Engineer: The target is a RimJ/RimL family protein N-acetyltransferase from Actinomycetes, possibly one domain of it: MLTPISPVVAVGAMRTTGQPRLHAGELVLRPWNADDVAVVVEAFRDPAIQLWNLEGELGEDQAARLIGVWQARWRLETGASWAVTEQGVVLGRVGLRTVDLALGIGEVAYWTLPAARRRGVTARAVSELARWALDDLGLHRLELRHSMANVASCRVAGRAGFTAEGVLRSALLHADGWHDMHIHGLVR

The starting design is a 64-residue minibinder: MSRYTREAIEDFARAIRNHARYKGIKLSEVTLDEMREKAAVLLAWLLSEEERERLVRFYKEKFK

The two are predicted to dock like this:
């Protein structure tokens, strides 16, 4: 009889602890809370965030529910989401849009508010997230997927130490049609 | 079904499996009420109560 493969990360590794604050220089990555509803509404009014994240405008009730989903995913160990802040001001979002503790794999996702773009904020936040996910949580592999048309995401992946692993042709439908998706991996 | 809805349902299924593992119980031992609680938290922003109940009953049967 074959012995099942043990989980890469044991169930409980997240839910028995509070979601940590992470630090990347002057950036603080903190858990989302109810005070963030307005900035989430603002983010989803931005056309680039809408396009790349496949979501239209959110009302306040929807944004509040989404924050609740992000908080619940930590407790349920299926995802982890941080507000990226500088001196208390939210600049964007970074996190693991999926987590599989047993398989030891996570998928990185992020968005950046227009005023915070082109300042290296996203790459620094993703680097610290990756360090925490691989070194502290103990995941084995992180994935990052983005539209080939999203050149900024390609640069973020490179700066955060991800390796390009290929292109999935016509892999995800966006508002303007099907996009080829670039796949990056980071393995510990 | 939208991509968001499909991904949220997959997340719900994973949450149920994580719950069973954490409690040291079989998937068949996760109660309807435990599943309903997780569906409300994860899916109510996308699915009606009726849709969530159908989903919960589908997974309860699947995990039998």
């Amino acid at each position: 009889m074959l012995t099942p493969i043990s989980p890469v990360v044991a169930v409980g590794a997240m839910r028995t602890t509070g979601q940590p604050r992470l630090h990347a220089g002057e950036l603080v990555l903190r858990p989302w809370n109810a005070d963030d509803v307005a900035v989430v509404v603002e983010a989803f009014r931005d056309p680039a965030i809408q396009l790349w994240n496949l979501e239209g405008e959110l009302g306040e009730d929807q944004a509040a529910r989404l924050i609740g989903v992000w908080q619940a995913r930590w407790r349920l160990e299926t995802g982890a989401s941080w507000a990226v802040t500088e001196q208390g001001v939210v600049l964007g979002r970074v996190g693991l849009r999926t987590v599989d503790l047993a398989l030891g794999i996570g998928e990185v996702a992020y968005w950046t508010l227009p005023a915070a773009r082109r300042r290296g904020v996203t790459a620094r936040a993703v680097s610290e997230l990756a360090r925490w996910a691989l070194d502290d949580l103990g995941l084995h592999r992180l994935e990052l997927r983005h539209s080939m048309a999203n050149v900024a995401s390609c640069r973020v992946a490179g700066r955060a130490g991800f390796t390009a692993e290929g292109v999935l042709r016509s892999a995800l439908l966006h508002a303007d049609g099907w996009h080829d998706m670039h796949i990056h991996g980071l393995v510990r | 079904m939208s991509r968001y809805t499909r991904e949220a349902i997959e997340d719900f299924a994973r949450a149920i499996r994580n719950h069973a593992r954490y409690k040291g119980i079989k998937l068949s031992e996760v109660t309807l009420d435990e599943m309903r609680e997780k569906a409300a938290v994860l899916l109510a922003w996308l699915l009606s109560e009726e849709e969530r109940e159908r989903l919960v009953r589908f997974y309860k049967e699947k995990f039998k």

Where do they meet?

Analyst: The binder's first helix runs from target Asn53 and Arg97, past Thr78, to the Val11 loop. Its second lies against the target helix carrying Arg65 through Leu76. All structures and binding changes here are computed, not measured.

Engineer: What does p.Asn18Val + p.His19Ile do to the binder?

Analyst: It underperforms the start in silico by a wide margin, with no reliable placement. In the starting design, Asn18 hydrogen-bonds to the backbone of target Leu76 and Glu77, which valine's side chain cannot do. His19 only grazes target Arg15, so losing Asn18 is the likelier cause.

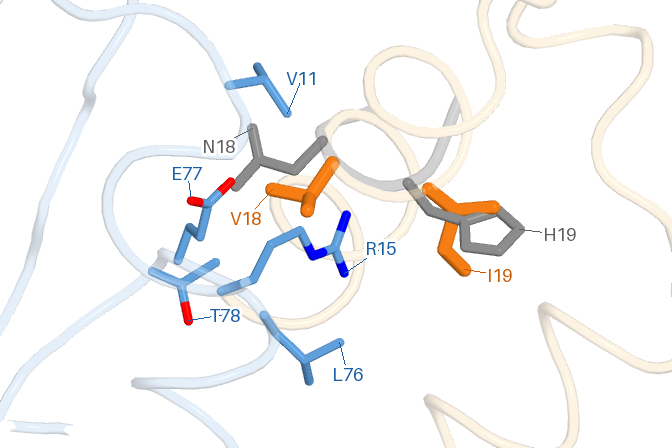
Substitutions p.Asn18Val + p.His19Ile are overlaid on the earlier pose, old side chains gray, new ones orange, and target residues including Arg15, Leu76 and Glu77 blue. These views use one predicted model apiece and draw its polar contacts as dashes; the description keeps to bonds found in a majority of the models.

Engineer: And p.Tyr22Trp + p.Trp45Ile?

Analyst: The predicted effect is positive, making this the best design so far. Trp22 keeps tyrosine's contacts with target Val11, Gly12, Arg15 and Thr16, perhaps covering them more fully. Ile45 holds target Arg65 and Leu66 but releases Val69, while binder Asn18 gains packing against target Val11. Either substitution could be responsible.

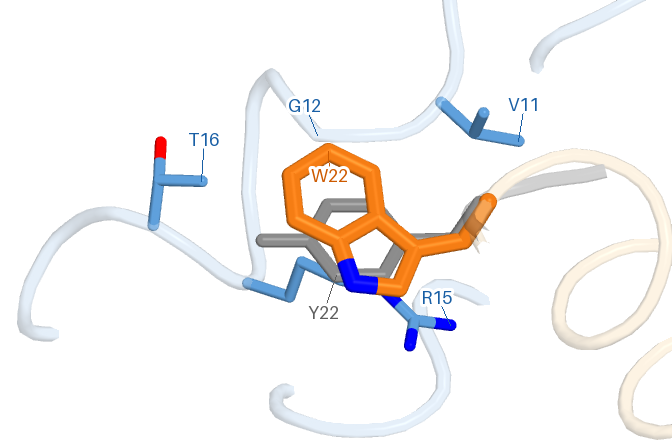
Substitution p.Tyr22Trp is shown with target Val11, Gly12, Arg15 and Thr16.

Engineer: What about p.Tyr4Phe + p.Arg14Phe + p.Trp22Arg?

Analyst: This step badly underperforms the best design so far in silico, and its pose is uncertain. It removes the hydroxyl from Tyr4, which hydrogen-bonds to the backbone of target Asn53 and Leu54. It also replaces Arg14, beside target Asp100, and puts a positive charge near target Arg15. Each could hurt.

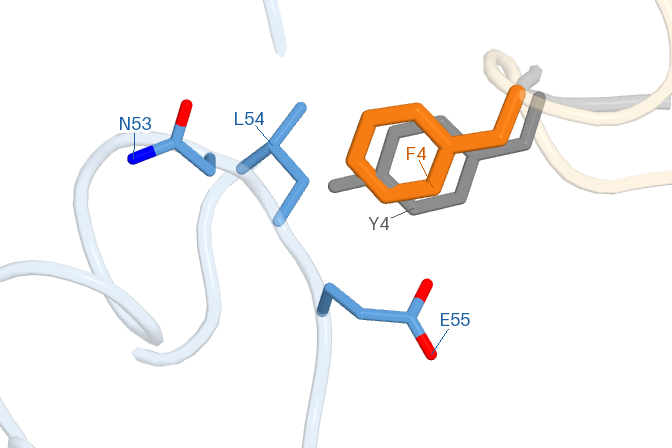
Substitution p.Tyr4Phe is overlaid on the earlier pose beside target Asn53, Leu54 and Glu55.

Engineer: How does p.Arg3Glu + p.Glu7Asp + p.Arg21Tyr fare?

Analyst: The predicted effect is strongly negative, leaving no dependable pose. Shorter Asp7 may not reach Glu7's salt-bridge partner, target Arg97. But Arg3 against target Leu172 and Arg21 against target Val11 also change, so the cause is unresolved.

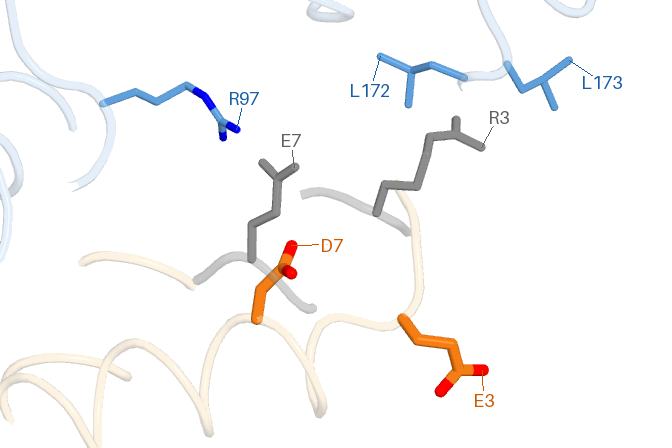
Substitutions p.Arg3Glu + p.Glu7Asp are overlaid on the earlier pose near target Arg97 and Leu172.

Engineer: And p.Tyr4Pro + p.Asp11Glu + p.Leu42Ile?

Analyst: It underperforms severely in silico, without a trustworthy placement. Proline removes the Tyr4 ring and may distort the first helix. Asp11 pairs with target Arg73 and hydrogen-bonds to Thr78, a geometry that longer glutamate may miss. Isoleucine also reshapes the side chain facing target Leu76.

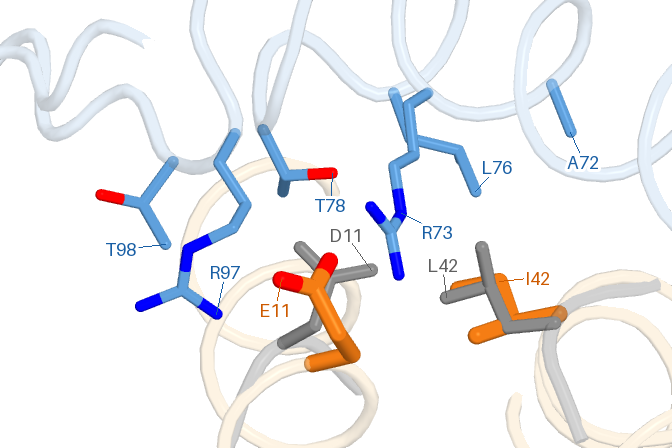
Substitutions p.Asp11Glu + p.Leu42Ile are overlaid on the earlier pose near target Arg73, Leu76 and Thr78.

Engineer: What comes of p.Lys38Ile + p.Val41Ala?

Analyst: It outperforms the best design so far in silico, and both substitutions carry forward. Ile38 packs against target Leu76 as lysine did, plausibly suiting that hydrophobic neighbor better. Val41 rested on target Ala72, whereas Ala41 only brushes Val69, Ala72 and Arg75, possibly easing the helices' fit.

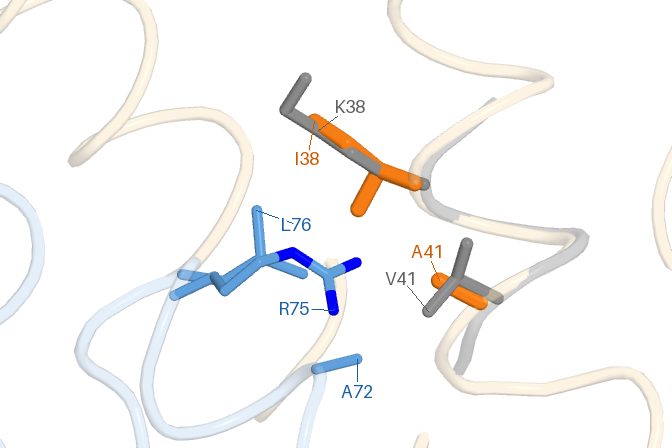
Substitutions p.Lys38Ile + p.Val41Ala are shown with target Ala72, Arg75 and Leu76.

Engineer: And p.Ala13Glu + p.Arg21Ala + p.Arg57Tyr?

Analyst: The predicted effect is positive, so this becomes the best design so far. Ala21 retains arginine's contact with target Val11. Positions 13 and 57 make no lasting target contact before or after, and binder Arg3 loses its packing on target Leu54. The contacts do not explain the gain.

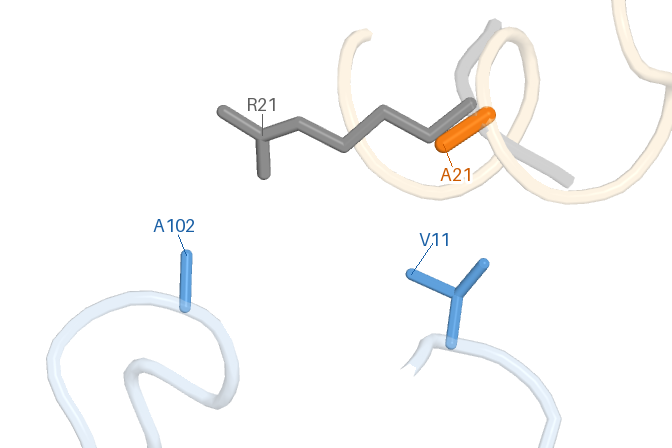
Substitution p.Arg21Ala is shown with target Val11 and Ala102.

Engineer: What happens with p.Tyr4Trp + p.Leu42Tyr + p.Leu46Phe?

Analyst: In silico, it underperforms by a large margin. Trp4 gives up tyrosine's packing on target Asn53 and merely skims Leu54 and Arg97. Tyr42 keeps leucine's contacts with target Arg73 and Leu76 and adds a hydrogen bond to Thr78, but binder Asp11 loses its own bond there, suggesting competition. Position 46 stays off the interface.

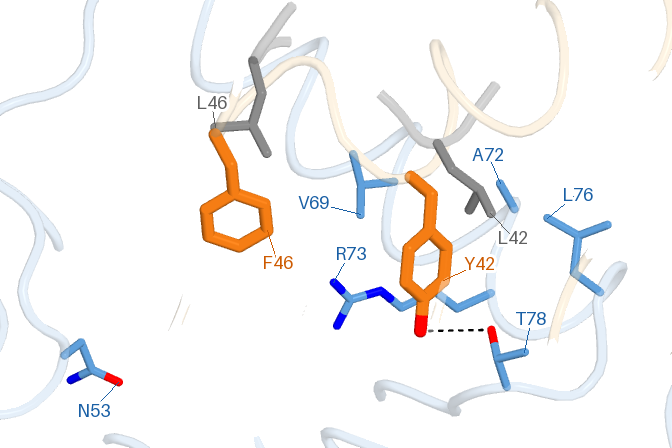
Substitutions p.Leu42Tyr + p.Leu46Phe are shown with target Val69, Arg73, Leu76 and Thr78.

Engineer: How about p.Ala21Arg + p.Trp22Tyr + p.Ile38Ala?

Analyst: Here the predicted effect is negative. Arg21 and Tyr22 keep the same target partners, including Val11, while Ala38 no longer reaches target Leu76. That lost packing is a plausible cost, though the two reversions may contribute.

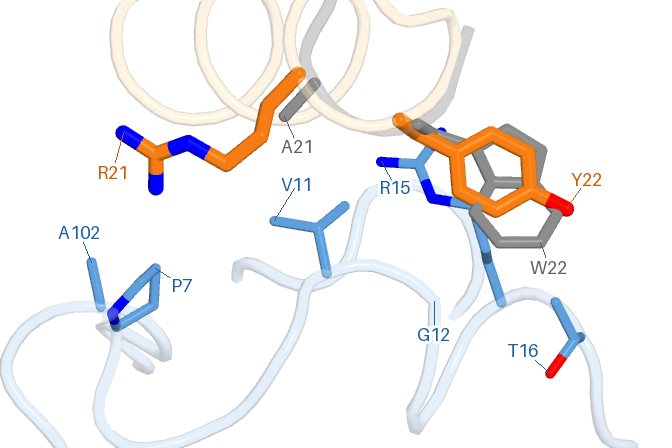
Substitutions p.Ala21Arg + p.Trp22Tyr are shown with target Val11, Gly12, Arg15 and Thr16.

Engineer: And p.Ala41Val + p.Leu46Gly?

Analyst: The pair underperforms in silico. Val41 rests on target Ala72 again, and contacts shift elsewhere: binder Ile45 trades target Arg65 for Gln62, Tyr4 leaves target Asn53, and Arg3 regains target Leu54. Gly46 makes no steady target contact but may loosen the binder's helix.

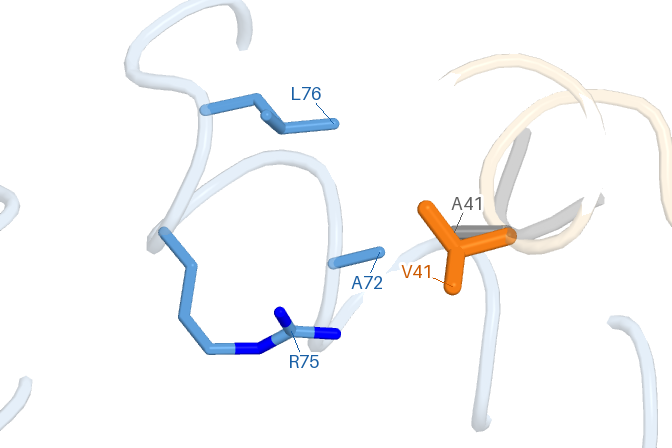
Substitution p.Ala41Val is shown with target Ala72, Arg75 and Leu76.

Engineer: What does p.Glu7Phe + p.Asp11Pro give?

Analyst: A negative predicted effect. The salt bridges to target Arg97 and Arg73 disappear, as does the hydrogen bond to Thr78, and both replacements make only glancing contact. Binder Tyr4 also slips off target Asn53. Proline may additionally strain the first helix.

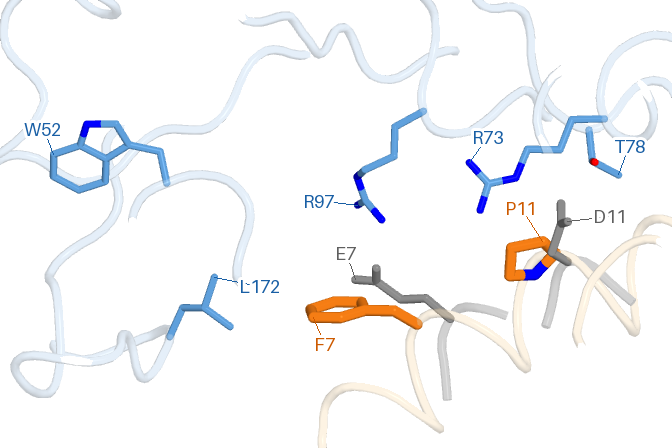
Substitutions p.Glu7Phe + p.Asp11Pro are shown with target Arg73, Thr78, Arg97 and Leu172.

Engineer: And p.Trp22Tyr + p.Ala41Trp?

Analyst: That underperforms in silico. Tyr22 meets the same target residues around Val11 with a smaller ring, while bulky Trp41 packs against target Ala72, which alanine only brushed. The result fits a preference for tryptophan at 22, alanine at 41, or both.

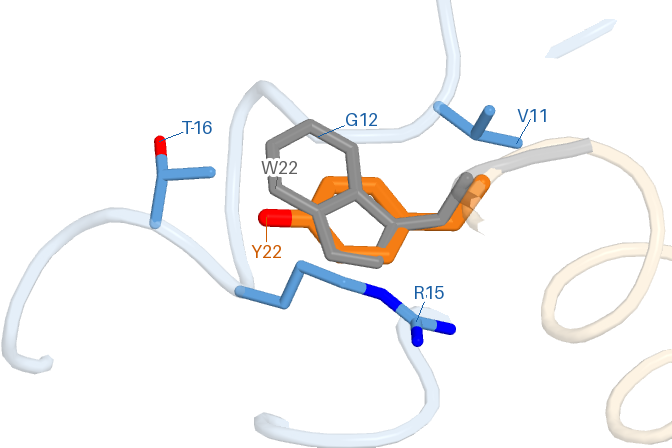
Substitution p.Trp22Tyr is shown with target Val11, Gly12, Arg15 and Thr16.

Engineer: What about p.Glu7Leu + p.Ile38Val?

Analyst: The predicted effect is about neutral, and the best design so far stays. Val38 still packs against target Leu76. Leu7 loses the salt bridge and scarcely meets target Arg97, so that bridge appears dispensable, unless valine compensates.

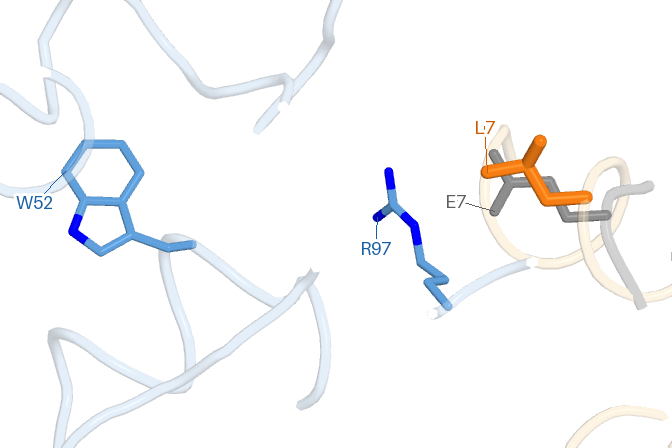
Substitution p.Glu7Leu is shown with target Trp52 and Arg97.

Engineer: And p.Glu7Phe + p.Ile45Met?

Analyst: This combination underperforms in silico. Phe7 replaces the salt bridge with packing on target Arg97, and Met45 keeps target Leu66 but exchanges Arg65 for Gln62. Since leucine at 7 is tolerated, the ring's bulk or methionine's shifted packing seems a likelier cause than the lost charge.

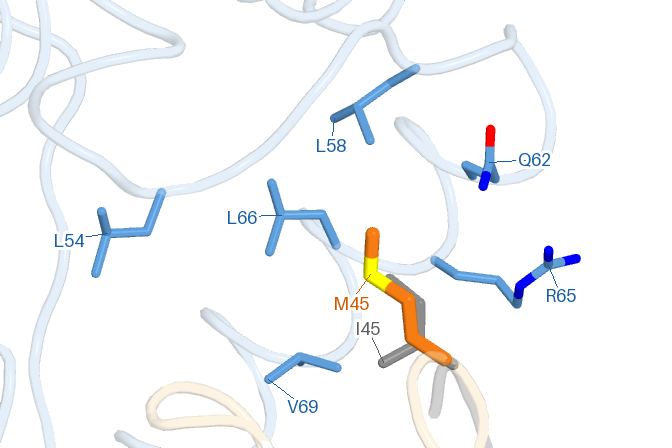
Substitution p.Ile45Met is shown with target Gln62, Arg65 and Leu66.

Engineer: How does p.Tyr4Ser + p.Leu42Tyr do?

Analyst: The predicted effect is sharply negative, with no credible pose. Serine lacks the ring that rested on target Asn53, and Tyr42 may crowd leucine's spot beside target Arg73 and Leu76. Every step changing Leu42 also changes Tyr4, so their effects remain entangled.

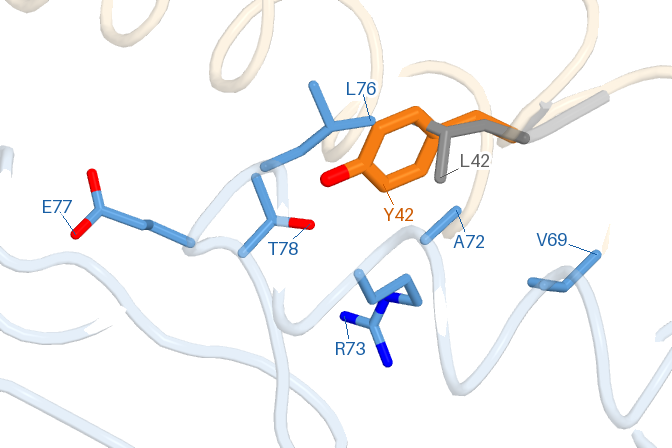
Substitution p.Leu42Tyr is overlaid on the earlier pose near target Arg73, Leu76 and Thr78.

Engineer: Which design is best overall?

Analyst: The one carrying p.Ala13Glu + p.Arg21Ala + p.Tyr22Trp + p.Lys38Ile + p.Val41Ala + p.Trp45Ile + p.Arg57Tyr. It far outperforms the start in silico, with a confidently predicted interface: MSRYTREAIEDFERAIRNHAAWKGIKLSEVTLDEMREIAAALLAILLSEEERERLVYFYKEKFK

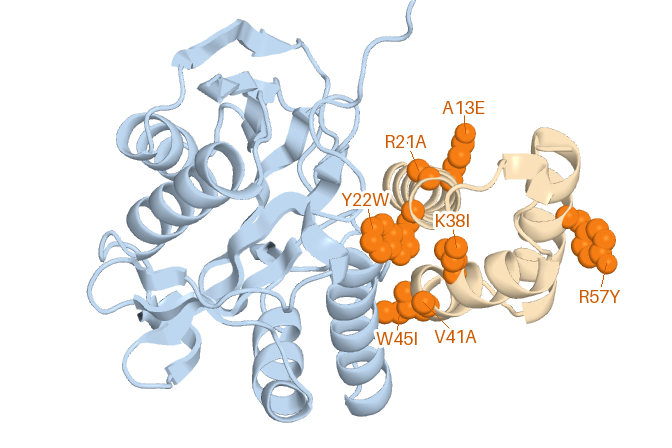
The final complex shows the target in pale blue and the binder in pale orange, with side chains that differ from the start as orange spheres.

Engineer: So what does this target want from a binder?

Analyst: The predictions favor aliphatic side chains along the target's helix: Ile38 or Val38 and Leu42 around Leu76, a small Ala41 opposite Ala72, and Ile45 against Arg65 and Leu66. At the target's Val11 loop, they favor a broad Trp22 ring beside Ala21.

They also favor keeping binder Tyr4 against target Asn53, Asp11 for target Arg73 and Thr78, Arg14 for target Asp100, and Asn18 for the backbone of target Leu76 and Glu77. Position 7 accepts glutamate or leucine.

They discourage replacing Tyr4, which accompanies a large predicted loss every time, as well as bulk at 41 or 42, phenylalanine at 7, and proline or glycine within the helices. Each preference is an inference, because no step tests a substitution alone.